The target was the cyclophilin-like domain-containing protein of Ruminococcus difficilis.

Target sequence: MLQMKIGETSVQVEWEDNESVQALRELCFGQPLTIRMSMYGSFEQVGAIGEKLPRNDRQTTTSAGDIVLYSGSNIVIFYGSNNWSYTRLDR

Starting minibinder: DEVEFVPAKSFEATIYEIPDDDPAALAEYRKNAARLLGLFLVRLKDGSTVPVLVVEKDGKTRYVYLN

Structure prediction before any mutation:
């Protein structure tokens, strides 16, 4: 079961059922993945995974709390709405 | 090209797999994990900006300041 902590808080994420999430599970198996995430603009928090994951990008309008894969290489958590080409990681 | 950015607020996210053969870790996750409702920016009195995690567990909403 794939899990996420933000700071010291464990959060339950409804992960998508796609190839990107499956690859993320495989990357995290046996060893946690820690990502330093930084704010860009006023609407997104971005962090590099350190690996390239498979992606299936589509035009996506985000809401606060959405989690996506950007460019196969970055996890993004949103503060607000944006419309761009992403692969969803959460439902 | 800027040599140095104005510092943006950062925090760490940790992603990990709980294997089926670790029931203690699974129980700890179920005990502690809260549903993610959102992530917000809050401006403090000193003008700084702090990310705030909004989570829900057992019908209760918590606001966690990531500073």
């Amino acid at each position: 079961m794939l899990q996420m902590k933000i700071g010291e808080t464990s959060v339950q994420v409804e992960w998508e059922d796609n190839e990107s999430v499956q690859a993320l599970r495989e990357l995290c198996f046996g060893q946690p993945l820690t990502i330093r995430m930084s704010m860009y603009g006023s609407f997104e928090q971005v962090g590099a995974i350190g690996e390239k994951l498979p992606r299936n990008d589509r035009q996506t309008t985000t809401s606060a709390g959405d989690i996506v894969l950007y460019s196969g290489s970055n996890i993004v958590i949103f503060y607000g709405s944006n419309n761009w080409s992403y692969t969803r990681l959460d439902r | 090209d800027e040599v140095e950015f104005v510092p943006a607020k950062s925090f760490e996210a940790t992603i990990y797999e709980i294997p089926d053969d670790d029931p203690a870790a699974l129980a700890e996750y179920r005990k502690n994990a809260a549903r993610l409702l959102g992530l917000f920016l809050v401006r403090l009195k000193d003008g700084s900006t702090v990310p705030v995690l909004v989570v829900e567990k057992d019908g209760k909403t918590r606001y966690v300041y990531l500073n």

All structures and binding effects were model predictions, and experiments might show otherwise.

The first mutant changed N to R at position 32 and V to L at position 64, where the binder grazed target S10 and T9, respectively. The predicted binding call was a loss, so the start remained the working design. Binder L64 packed against target T9, and the contacts did not explain the decline.

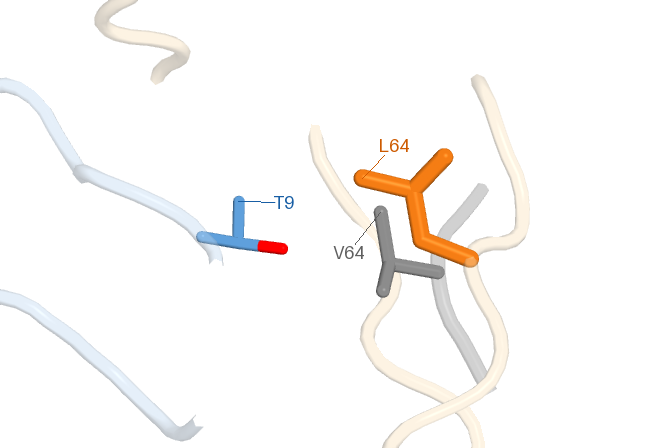
V to L at position 64 beside target T9, with the old side chain gray, the new orange and target residues blue. Only one of the repeated predictions is pictured each time, with dashes for its possible hydrogen bonds; the discussion ignores those that don't recur across predictions.

Next came A to P at position 8, F to A at position 11 and D to N at position 46. Binder A8 had touched target M39, and F11 target I6, M37 and Q45; D46 had no stable partner. After these mutations, the binder was expected to bind more loosely. Its A11 kept only a backbone hydrogen bond and P8 lost contact, suggesting that the missing packing mattered.

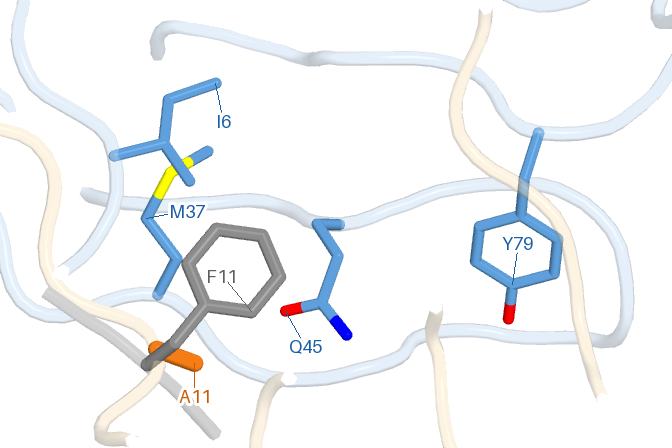
F to A at position 11, with target I6, M37 and Q45.

The third mutant combined I to Y at position 18, N to L at position 32 and G to W at position 38. Binder I18 had contacted target M1 and Q3, while the other two only brushed the surface. Predicted affinity decreased sharply. No reliable complex emerged, perhaps because the added bulk did not fit.

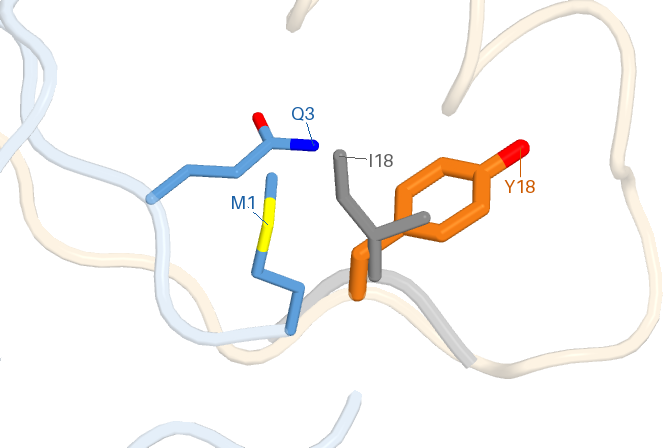
I to Y at position 18, with target M1 and Q3.

F to Y at position 11, T to S at position 14 and L to Q at position 66 followed. Binder F11 and L66 had both touched target I6, and binder T14 had paired with the target K5 backbone. The computed call was a loss. Positions 11 and 14 kept their contacts, but binder Q66 traded nonpolar packing for a hydrogen bond to target T9, possibly a poor exchange.

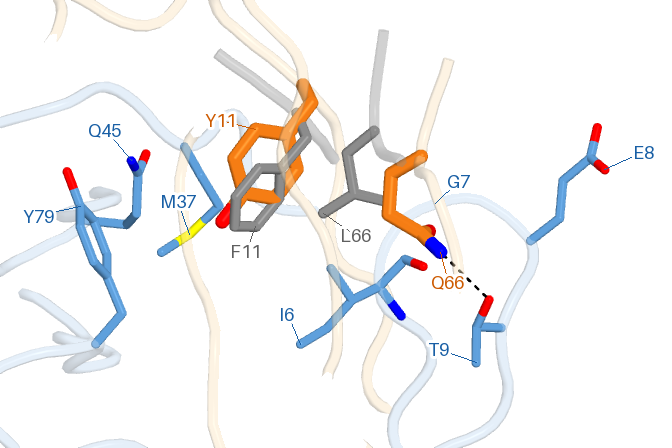
F to Y at position 11 and L to Q at position 66, with target I6, T9 and M37.

The fifth mutant carried F to Q at position 11 and I to D at position 15, both in the first strand. Binder I15 had nestled against target L2, M4, L24 and C28. Binding was predicted to be far looser, with no dependable pose. Placing a charge among nonpolar residues was a plausible cause.

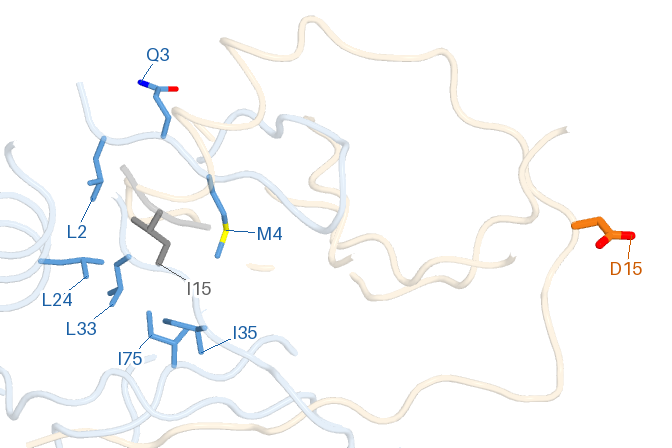
I to D at position 15, overlaid on the earlier pose, with target L2, M4 and L24.

L to M at position 26 accompanied L to I at position 66. The first leucine had skimmed target M1, and the second had rested on target I6. Modelled affinity decreased. Binder M26 packed against target M1, but binder I66 lost contact, suggesting that shape mattered there as well as hydrophobicity.

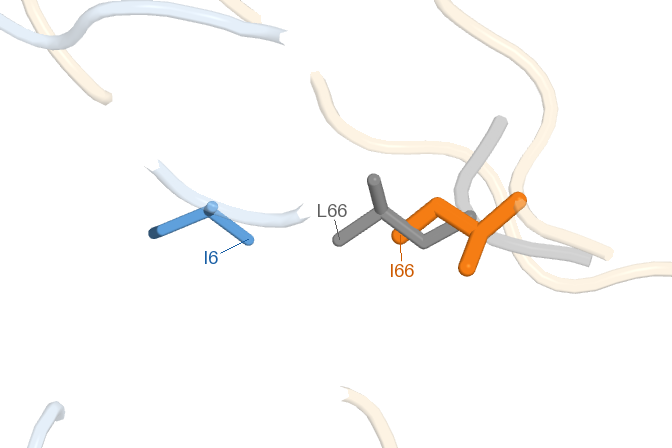
L to I at position 66, with target I6.

The seventh mutant changed F to W at position 11, I to K at position 15 and L to Q at position 41. All three had supplied packing, the leucine against target M39 and Y79. The predicted call was a large loss. The binder could not be placed reliably, possibly because lysine and glutamine suited their nonpolar surroundings poorly.

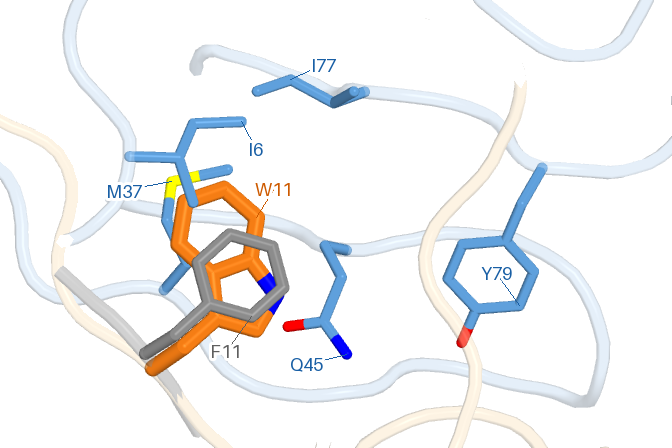
F to W at position 11, with target I6, M37 and Q45.

F to K at position 11 came with Y to W at position 16 and P to Y at position 51. Binder Y16 had lain against target Q3, K5 and P32, and binder P51 against target Y79. Much looser binding was expected. Without a trustworthy pose, the effects of charge and bulk could not be separated.

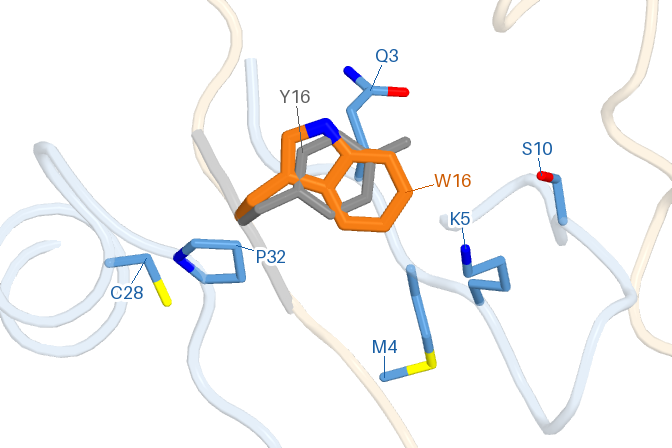
Y to W at position 16, with target Q3, K5 and P32.

The ninth mutant combined Y to A at position 29, L to I at position 37 and R to L at position 62. Only the helical Y29 had made substantial contact, with target M1 and Q3. Computed affinity fell. Alanine still touched target Q3 but lost the hydrogen bond to it and the M1 packing, which probably contributed.

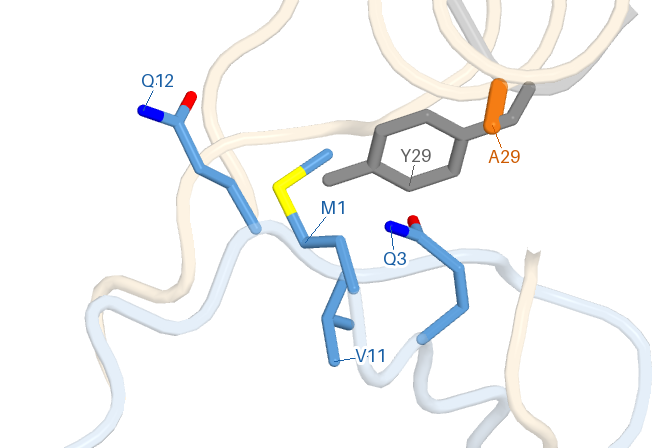
Y to A at position 29, with target M1 and Q3.

Next were F to R at position 11, E to R at position 17 and P to A at position 51. Binder E17 had hydrogen-bonded to the backbone of target M1 and L2. The modelled call was a loss. Those bonds vanished, as did packing at binder positions 11 and 51, and any of these could have been responsible.

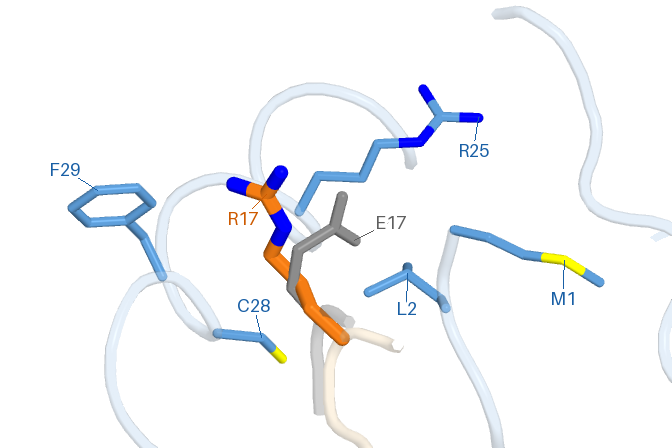
E to R at position 17, with target M1, L2 and F29.

The eleventh mutant, still built on the start, changed E to D at position 12 and I to L at position 15. The glutamate had touched target T34, and the isoleucine the patch around target M4 and L24. The binder was predicted to bind tighter and became the working design. Its D12 gained a salt bridge to target R36, and its L15 packed against target M4, W15 and L24. Either charge pairing or improved nonpolar fit could have explained the gain.

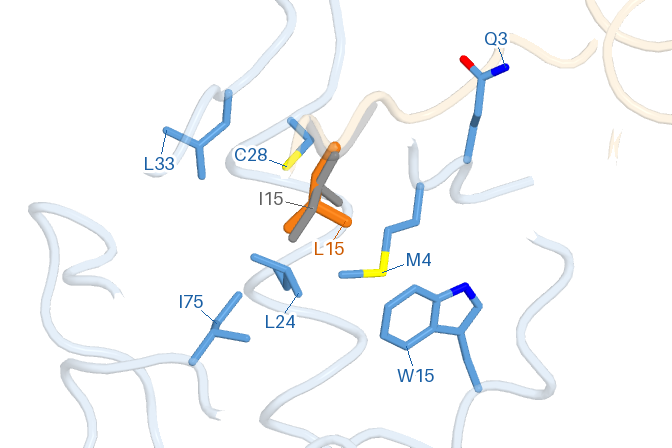
I to L at position 15, with target M4, W15 and L24.

S to N at position 10 and L to M at position 53 followed. The serine had hydrogen-bonded to target S38, and the leucine had touched target I6 and T9. Predicted affinity dropped steeply. Both replacements kept these contacts and added others, although binder P51 left target Y79. The contacts hardly explained so large a loss.

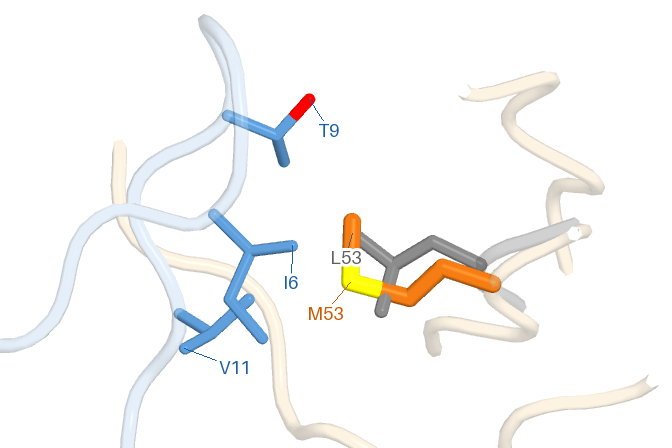
L to M at position 53, with target I6, T9 and V11.

The thirteenth mutant carried E to D at position 17, Y to R at position 29 and L to F at position 53. In the working design, E17 engaged target M1, L2, C28 and F29 and formed a salt bridge with R25. The computed call was a large loss. The shorter aspartate kept the bridge but lost target L2 and C28, while binder K9 and S10 lost contacts too, suggesting a less well seated strand.

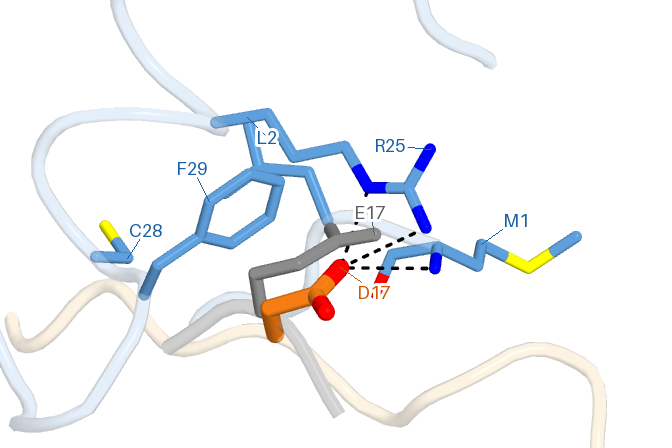
E to D at position 17, with target M1, L2 and R25.

S to W at position 10 was paired with L to Y at position 15, replacing residues that met target S38 and the patch around target L24, respectively. Far weaker binding was predicted. Tryptophan lost the hydrogen bond, and tyrosine exchanged target L24 for I35 and I75, perhaps because its polar-tipped ring fitted poorly.

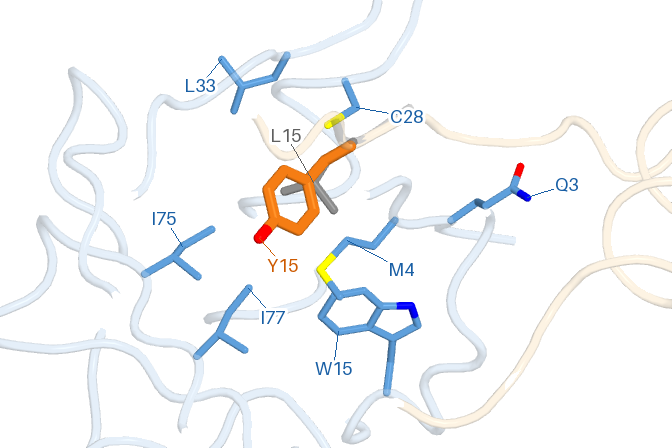
L to Y at position 15, with target M4, W15 and I75.

The fifteenth mutant changed A to R at position 13, T to Q at position 14 and A to L at position 34. These residues had made backbone bonds to target I35, K5, and both S10 and Q12, respectively. Modelled affinity decreased greatly. No credible pose remained, and the larger side chains may have obstructed strand pairing.

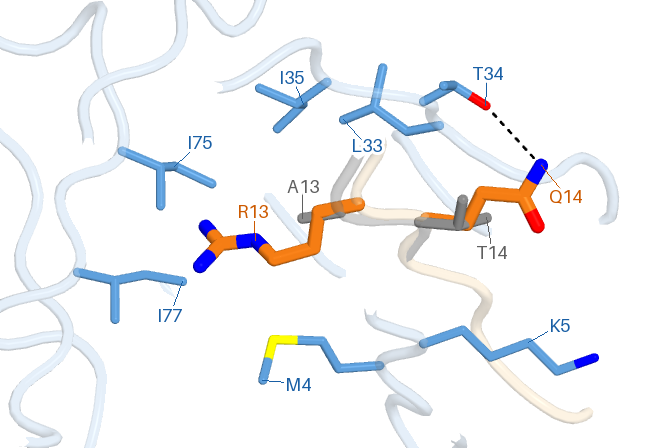
A to R at position 13 and T to Q at position 14, with target K5, T34 and I35.

E to T at position 17 came with L to H at position 39, where leucine had touched target I77 and Y79. The predicted call was a heavy loss. Threonine lacked glutamate's hydrogen bonds and bridge to target R25, while histidine swapped packing for a backbone bond to target Q45. Both plausibly contributed.

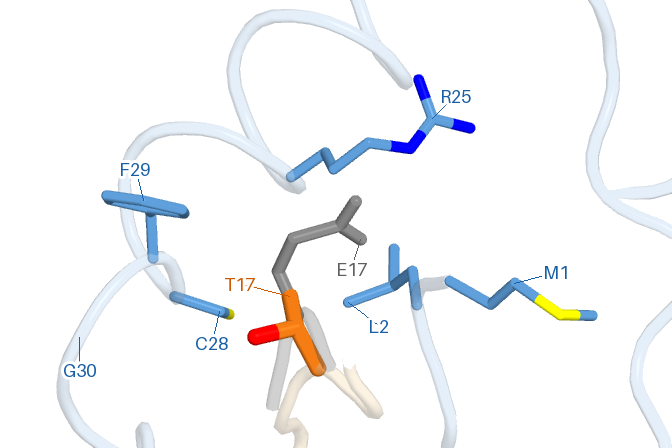
E to T at position 17, with target M1, R25 and F29.

The seventeenth mutant, built on the eleventh, combined Y to F at position 16, P to E at position 23 and F to K at position 40. The tyrosine had touched target G30, Q31 and P32, the phenylalanine target A64, and the proline nothing consistently. Tighter binding was predicted, and all three mutations were kept. Binder F16 packed against target Q3 and P32, binder K40 grazed target Y79, and E23 stayed unengaged. The binder's unchanged D20 gained bonds to target M1 and R25, so the benefit may have been partly indirect.

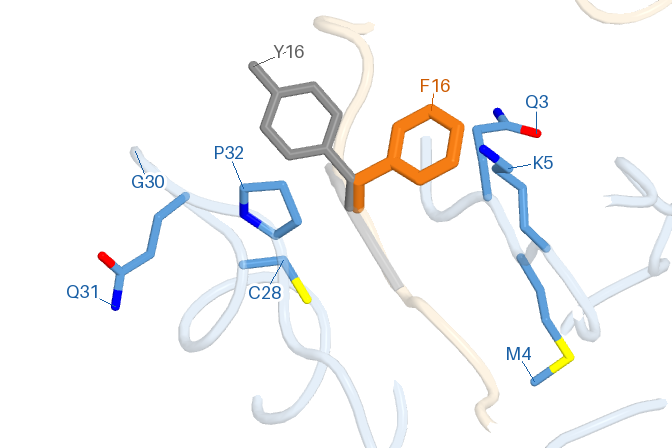
Y to F at position 16, with target Q3 and P32.

This mutant was the best overall, predicted to bind far better than the start: DEVEFVPAKSFDATLFEIPDDDEAALAEYRKNAARLLGLKLVRLKDGSTVPVLVVEKDGKTRYVYLN

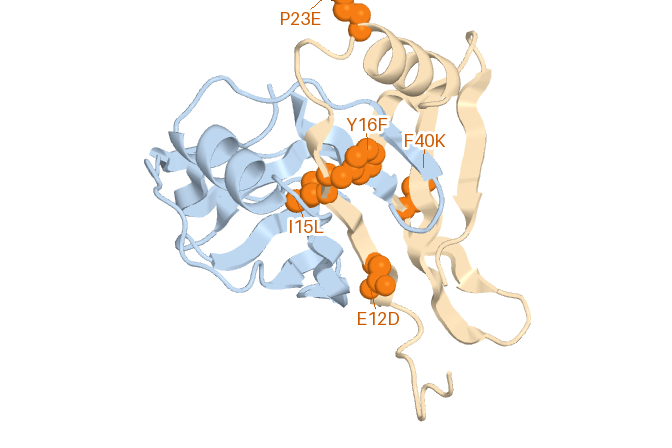
The final complex, with the target pale blue, the binder pale orange and side chains differing from the start as orange spheres.

Overall, the predictions favored a binder strand at positions 11 to 18 that paired with the target's backbone. Its preferred side chains were phenylalanine at 11, small residues at 13 and 14, an aliphatic residue at 15, an aromatic at 16, and aspartate at 12 and glutamate at 17 facing target R36 and R25. Binder S10, Y29 and A34 added hydrogen bonds, and L39, L41, P51, L53 and L66 added nonpolar packing. The predictions disfavored charge or an aromatic ring at 15, replacement of binder F11, E17 or L53, and extra bulk at 13 and 34, although no mutation was tested alone.